The binder covered a largely helical patch on an SCP2 domain-containing protein from a vascular plant (Tracheophyta), where exposed hydrophobic side chains lay among polar ones, beside a short strand and loops. All structures and effects on binding were computed, and none was tested experimentally.

Target: MEESKLKAARLLLQMRDHLATDAGKELAEKVGFVYQLNISPKKLGVDEEIFVVDLKKGAVSKGPYEGKPDATFTFTDDDFLAISSGKLNPQMAFIRGKLKIKGSISAAQKFTPDIFPKPSKL

Starting nanobody: QVQLAESGGGLVQAGGSLRLSCAASGRTSSLNIMGWFRQAPGKERDFVAGIELSDGSTYYADSVKGRFTITRDNYKNTLYLQMDSLKPEDTAVYYCKGASFYVDDGRPYEVWGQGTLVTVSS

Predicted starting complex, target first:
């Protein structure tokens, strides 16, 4: 993750560290899904980096999931950050084509801004 | 299972106004969000305005804020775009789009209308 060119990698490192705390473990138990994130620096599908947020194990990693994630999200780096901070409504991102979704819709519905740590500087 | 039909396009002089309509038919209760998009010759299809059907929240592209207004008539299942202070740069084919992000056990749903041409002369 430190080798990533994406701004998303910083947020995902913070999430990884958060999942080690008691609050993060409770969050992981409540959500309990595996998410794959396909994140492109500027244009969808170009120079993608792949991350996994595994809320069954409480882990965050780089690289494709070995198996079938419960949901896969595809967006740009800036759009991921805007969604995770609540600046971009996920439904609006979806209709605009800024967010692509594959897999379980019930799992996708639980992937909300509330699962990300909320430091004032993000 | 949803059909969208746009109307109200035409030729108008700069500074003028036009109102576009998008009639929705079929299983319209399956939609969560609707929006207007436009495509100028040689350009990609761009977001113009959107409305979340559950609470009426509206969203606008920066280029149209203060000039365009999106509304919906729930009885007629019709989406409107009031376009005021039109500029030649607004010349495009305007498309209505409906979508649902939160369909249980289903894939996300999207549907487009056929488009209606708006030409703004200088």
């Amino acid at each position: 993750m430190e080798e990533s060119k994406l701004k998303a990698a910083r947020l995902l490192l913070q999430m990884r560290d958060h999942l080690a705390t008691d609050a993060g473990k409770e969050l992981a138990e409540k959500v309990g899904f595996v998410y794959q994130l396909n994140i492109s620096p500027k244009k969808l599908g170009v120079d993608e980096e792949i991350f996994v947020v595994d809320l069954k194990k409480g882990a965050v990693s780089k690289g494709p999931y070995e198996g079938k994630p419960d949901a896969t999200f595809t967006f740009t780096d800036d759009d991921f950050l805007a969604i995770s901070s609540g600046k971009l409504n996920p439904q609006m991102a979806f209709i605009r084509g800024k967010l692509k979704i594959k897999g379980s819709i019930s799992a996708a519905q639980k992937f909300t801004p509330d699962i990300f740590p909320k430091p004032s500087k993000l | 299972q949803v059909q969208l039909a746009e109307s109200g396009g035409g030729l108008v002089q700069a500074g003028g106004s036009l109102r576009l309509s998008c009639a929705a038919s079929g299983r319209t209760s399956s939609l969560n969000i609707m929006g207007w998009f436009r495509q100028a010759p040689g350009k990609e299809r761009d977001f113009v305005a959107g409305i979340e059907l559950s609470d009426g929240s509206t969203y606008y592209a920066d280029s149209v804020k203060g000039r365009f207004t999106i509304t919906r008539d729930n009885y007629k299942n019709t989406l409107y775009l009031q376009m005021d202070s039109l500029k030649p740069e607004d010349t495009a084919v305007y498309y209505c789009k409906g979508a649902s992000f939160y369909v249980d056990d289903g894939r996300p749903y999207e549907v487009w209308g056929q488009g209606t041409l708006v030409t703004v002369s200088s």

Numbering is sequential along each chain, not by an antibody scheme. Each mutant was made from and compared with the template, the best design up to that point. Residues belong to the binder unless marked as the target's.

## Mutant 1: E52→I/G106→D

E52 in CDR2 grazed target N89 and Q91, while G106 in CDR3 brushed target I105. Predicted affinity was higher, and this mutant became the template. I52 packed against target M92, which I33 released, and D106 lay lightly against target G103 and I105. Isoleucine plausibly suited the nonpolar methionine, though the two mutations were not separated.

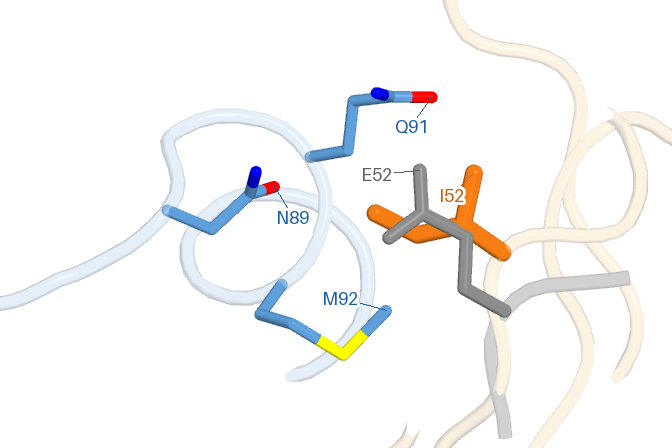
E52→I near target N89, Q91 and M92, with the old side chain gray, the new one orange and target residues blue. In every panel, a dashed line is a polar contact in that particular model; the text follows the consensus of the predictions, so the two can differ.

## Mutant 2: K97→R

K97 in CDR3 packed against target I95 and hydrogen-bonded to its backbone. The mutant ranked lower. Arginine bonded to the backbone of both target F94 and I95, but the pose shifted and I52 left target M92. The larger charged group probably gained its bond by disturbing the surrounding packing.

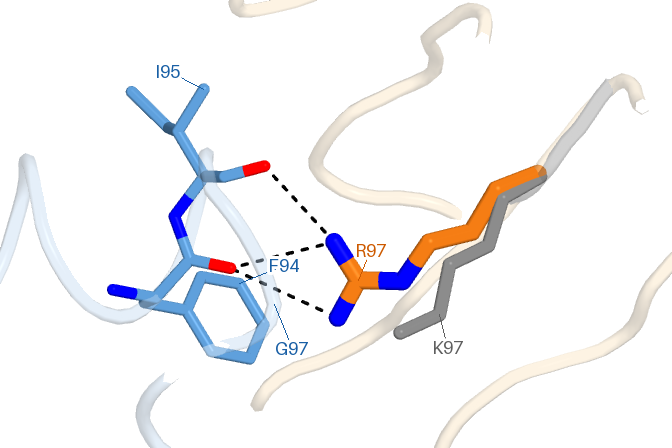
K97→R near target F94, I95 and G97, with the old binder laid onto the new pose.

## Mutant 3: G50→F/D104→V/P108→M

G50 in CDR2 grazed target M92. In CDR3, D104 had no steady contact and P108 rested on target F94 and I105. The combination was a far poorer predicted binder and could not be placed confidently. Crowding at 50 or loss of the loop-stiffening proline could have been responsible.

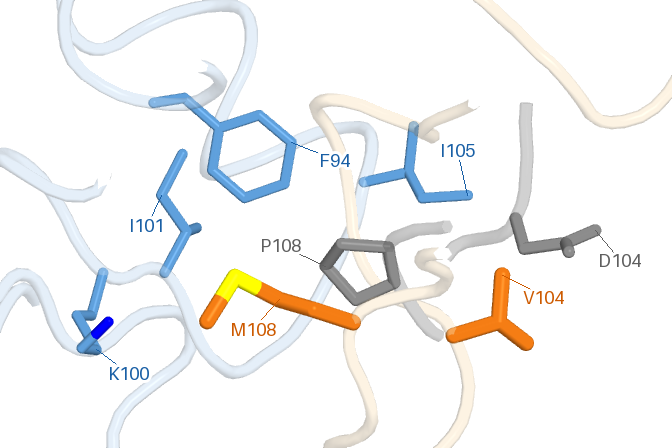
P108→M and D104→V, with target F94, K100, I101 and I105.

## Mutant 4: D106→L

D106 made only slight contact with target G103 and I105. Predicted affinity was essentially unchanged, and aspartate stayed. Leucine touched the same residues just as lightly, suggesting that neither charge nor hydrophobicity mattered much here in this template.

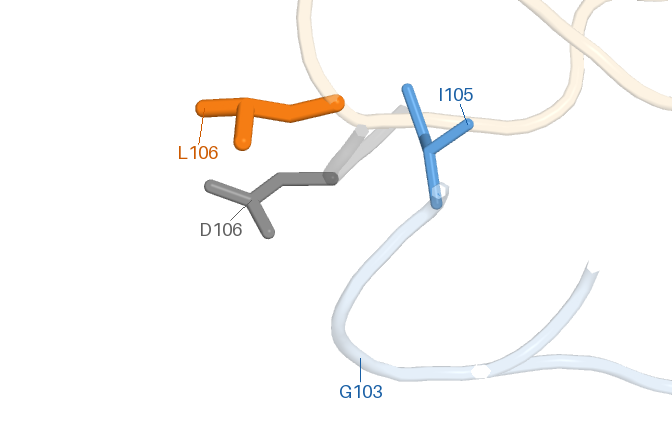
D106→L beside target G103 and I105.

## Mutant 5: G50→A/I51→L

Both CDR2 residues lay at the fringe of target M92. Replacing them was predicted to weaken binding. A50 packed against that methionine, but L51 made no steady contact and Y102 lost its packing on target Q91. Either mutation might have nudged the binder out of its fit.

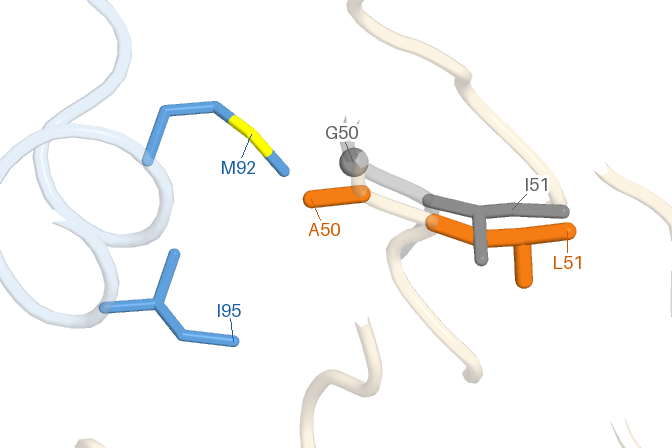
G50→A/I51→L near target M92 and I95.

## Mutant 6: I52→E/Y59→D/E110→T

I52 packed against target M92, Y59 against target N89 and M92, and E110 in CDR3 against target F94. This mutant ranked lower. D59 formed a salt bridge with target R96 and kept touching M92, T110 still met target F94, and E52 only skimmed the surface. An exposed ion pair may not have repaid the loss of nonpolar cover over the methionine.

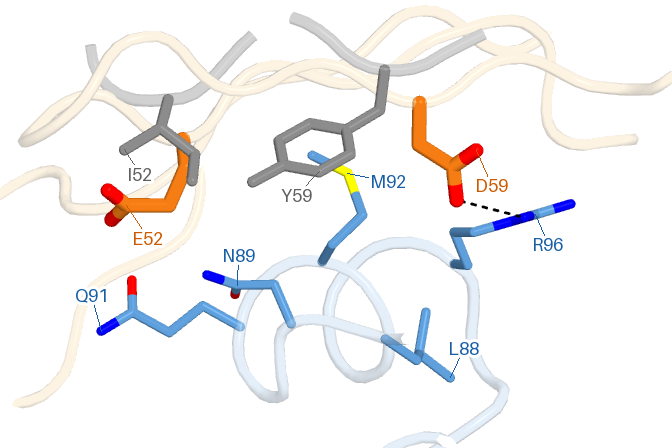
Y59→D and I52→E, with target L88, N89, Q91, M92 and R96.

## Mutant 7: G35→S

G35 in CDR1 sat just within reach of target I95. Predicted affinity was much lower with serine, and no reliable pose emerged. Having no side chain, glycine probably left room that the target isoleucine needed.

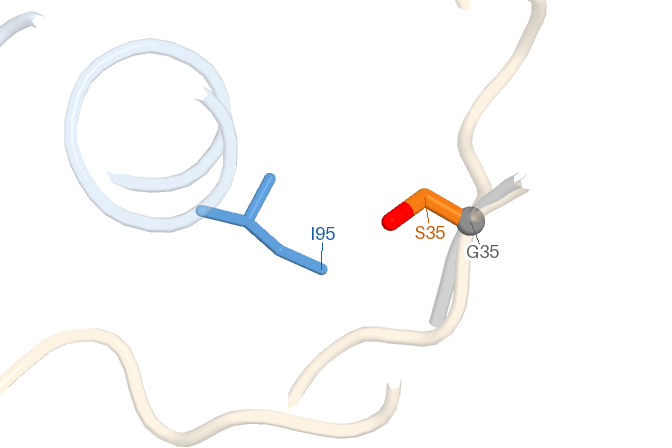
G35→S near target I95, with the mutant laid onto the template's pose.

## Mutant 8: S100→I

S100 in CDR3 brushed target F94. The mutant was a better predicted binder and became the template. I100 had no steady target contact. Elsewhere, D106 gained a backbone-to-backbone hydrogen bond with target G103, while F101 left target I101 and Y102 left target Q91 and Q109. The effect was presumably indirect, through the shape of the loop.

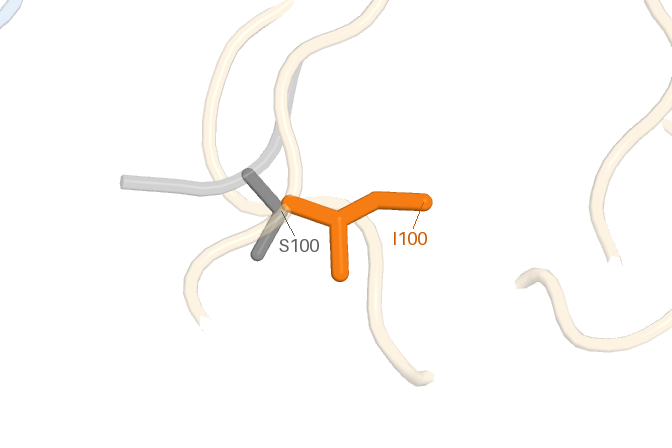
S100→I, with no target residue close enough to be drawn.

## Mutant 9: K97→Q

K97 lay against target I95 and donated a hydrogen bond to its backbone. Glutamine was predicted to weaken binding sharply, leaving the pose uncertain. Since arginine had also fallen short, the site seemed to need lysine's particular combination of reach, slender shape and positive charge.

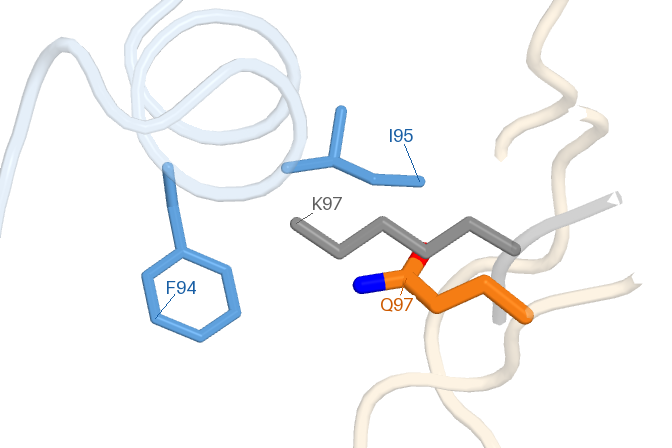
K97→Q near target F94 and I95.

## Mutant 10: I33→D/E110→S

I33 in CDR1 packed against target Q91 and I95, and E110 against target F94. The pair ranked far lower. D33 kept target Q91 and hydrogen-bonded to it but lost target I95, while S110 had no steady partner. Both short polar residues gave up contact with hydrophobic side chains, a likely cost that could not be divided between them.

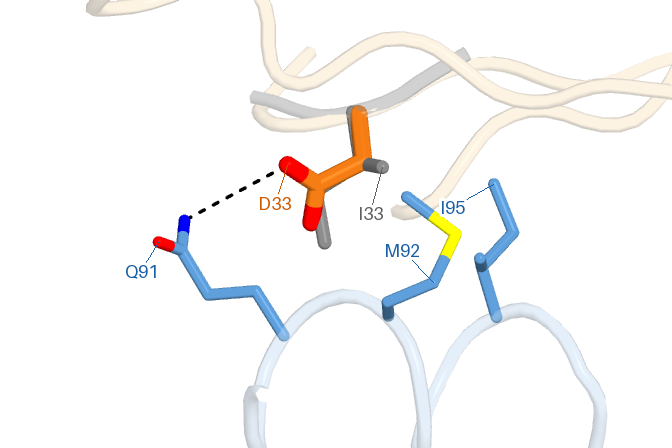
I33→D near target Q91, M92 and I95.

## Mutant 11: A99→F

A99 in CDR3 rested against target F94. With phenylalanine, predicted affinity was far lower. The ring reached both target F94 and I95, but F37 lost its packing on target R96, K97 on target I95, and P108 on target I101. It probably wedged apart surfaces that alanine had allowed to meet.

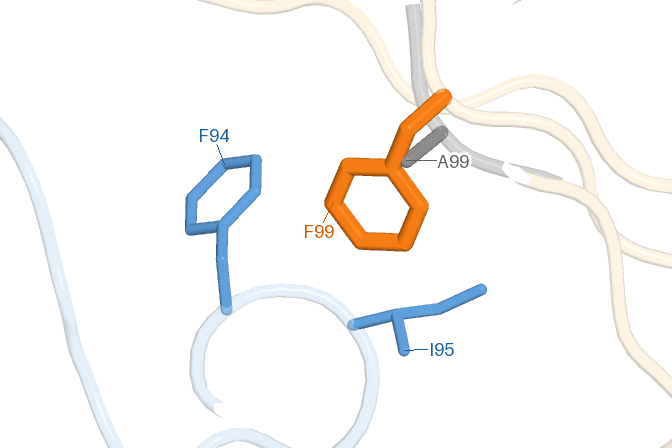
A99→F beside target F94 and I95.

## Mutant 12: Y59→F

Y59 in CDR2 lay across target N89 and M92. The mutant ranked about level with the template, which was kept. Phenylalanine preserved both contacts, so the ring appeared to matter more than the hydroxyl.

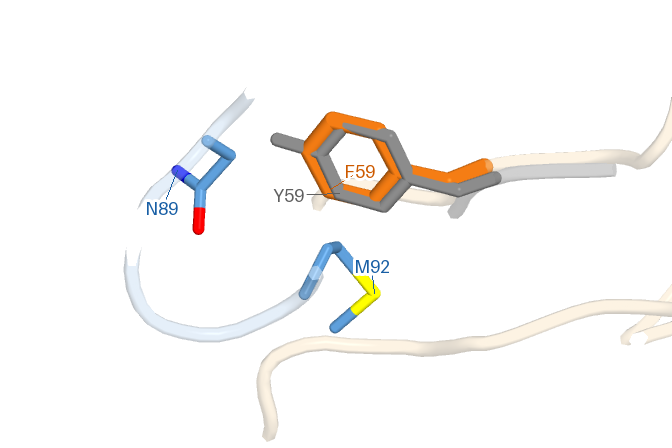
Y59→F beside target N89 and M92.

## Mutant 13: I52→T/Y102→T

I52 packed against target M92, whereas Y102 in CDR3 only grazed target I105. The result was a poorer predicted binder. T52 made just glancing contacts, I33 moved onto target M92, and T102 had no steady partner. This again suggested a preference for a hydrophobe at 52, although the lost tyrosine could have contributed.

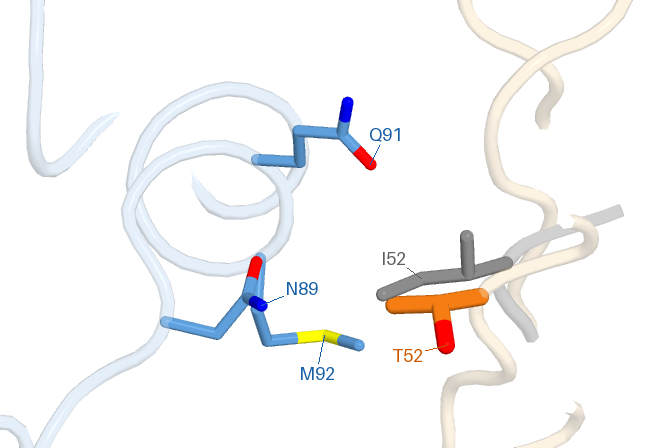
I52→T near target N89, Q91 and M92.

## Mutant 14: M34→D

M34 in CDR1 had little contact with target I95. Aspartate was predicted to weaken binding greatly. D34 touched that isoleucine and E44 gained a salt bridge with target K43, but the pose shifted, with I33 losing target Q91 and I95, and F101 losing target F94. This methionine usually faces a nanobody's core, so a charge there probably distorted the binding surface.

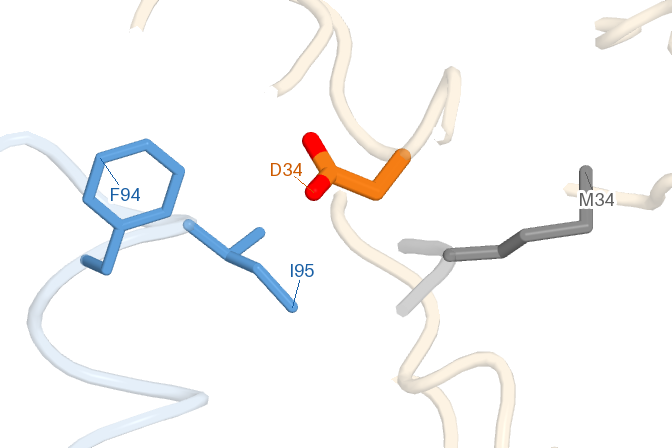
M34→D near target F94 and I95.

## Mutant 15: I33→V

I33 spanned target Q91 and I95. Valine ranked higher and was carried into the template. It kept the same partners, so the contacts did not explain the gain; the smaller branched side chain may simply have fitted more easily.

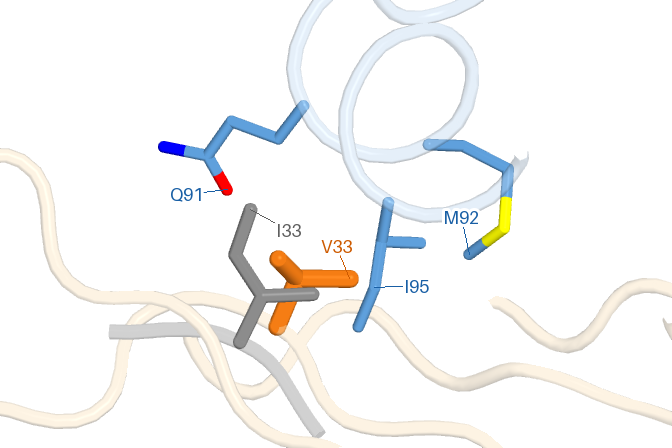
I33→V near target Q91, M92 and I95.

## Mutant 16: N32→I/I100→S/E110→L

N32 in CDR1 grazed target Q91, I100 had no steady contact, and E110 lay against target F94. Together the mutations were predicted to strengthen binding, and the mutant became the template. L110 packed against both target F94 and I95, I32 brushed target Q91 and I105, and the restored S100 still had no steady partner. F101 moved from target Q91 and F94 to I105, and D106 gained a hydrogen bond to target S104. Leucine plausibly suited the hydrophobic pair better than glutamate had, but its share was not isolated.

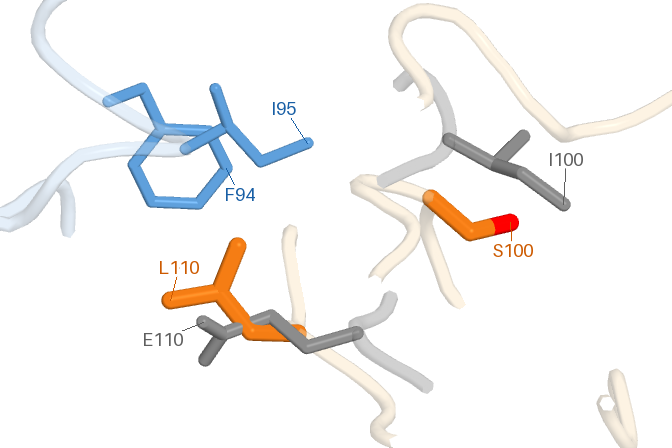
E110→L and I100→S, with target F94 and I95.

## Mutant 17: V33→Y

V33 packed against target Q91 and I95. Tyrosine made a much poorer predicted binder. It kept target I95 but traded Q91 for M92, while I32 settled against target I105. The ring was probably too bulky for a site where even isoleucine had ranked below valine.

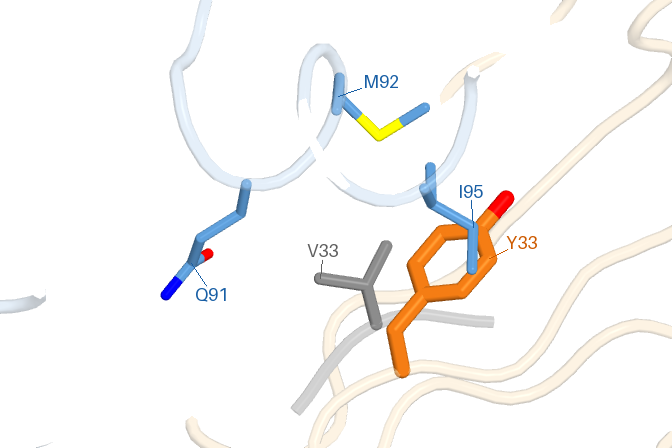
V33→Y near target Q91, M92 and I95.

## What the target favored

The best design was mutant 16, carrying N32→I/I33→V/E52→I/G106→D/E110→L relative to the start. It ranked far above the starting nanobody, and its modeled interface was confident.

Final nanobody: QVQLAESGGGLVQAGGSLRLSCAASGRTSSLIVMGWFRQAPGKERDFVAGIILSDGSTYYADSVKGRFTITRDNYKNTLYLQMDSLKPEDTAVYYCKGASFYVDDDRPYLVWGQGTLVTVSS

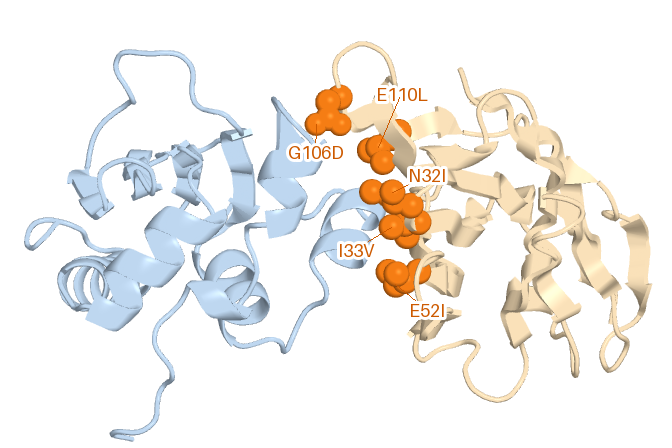
The final complex, with the target pale blue, the binder pale orange and side chains that differ from the start as orange spheres.

The predictions favored close nonpolar packing around target M92, F94 and I95. Target M92 was covered by framework F47, I52 and a ring at 59, either tyrosine or phenylalanine. Target I95 met V33, framework F37 and L110, while A99, P108 and L110 surrounded target F94. Lysine was the preferred residue at 97, bonding to the backbone of target I95.

Farther along the target, F101 and P108 packed against I105, and D106 hydrogen-bonded to the stretch from target S104 to S106, although leucine had served equally well at 106 in an earlier template.

The models favored keeping position 33 small and hydrophobic, glycine at 35, alanine at 99 and methionine at 34. They disfavored large rings at 33 or 99 and combinations that made 33 or 52 polar. A new hydrogen bond or salt bridge was no predicted advantage when it came at the expense of the existing fit.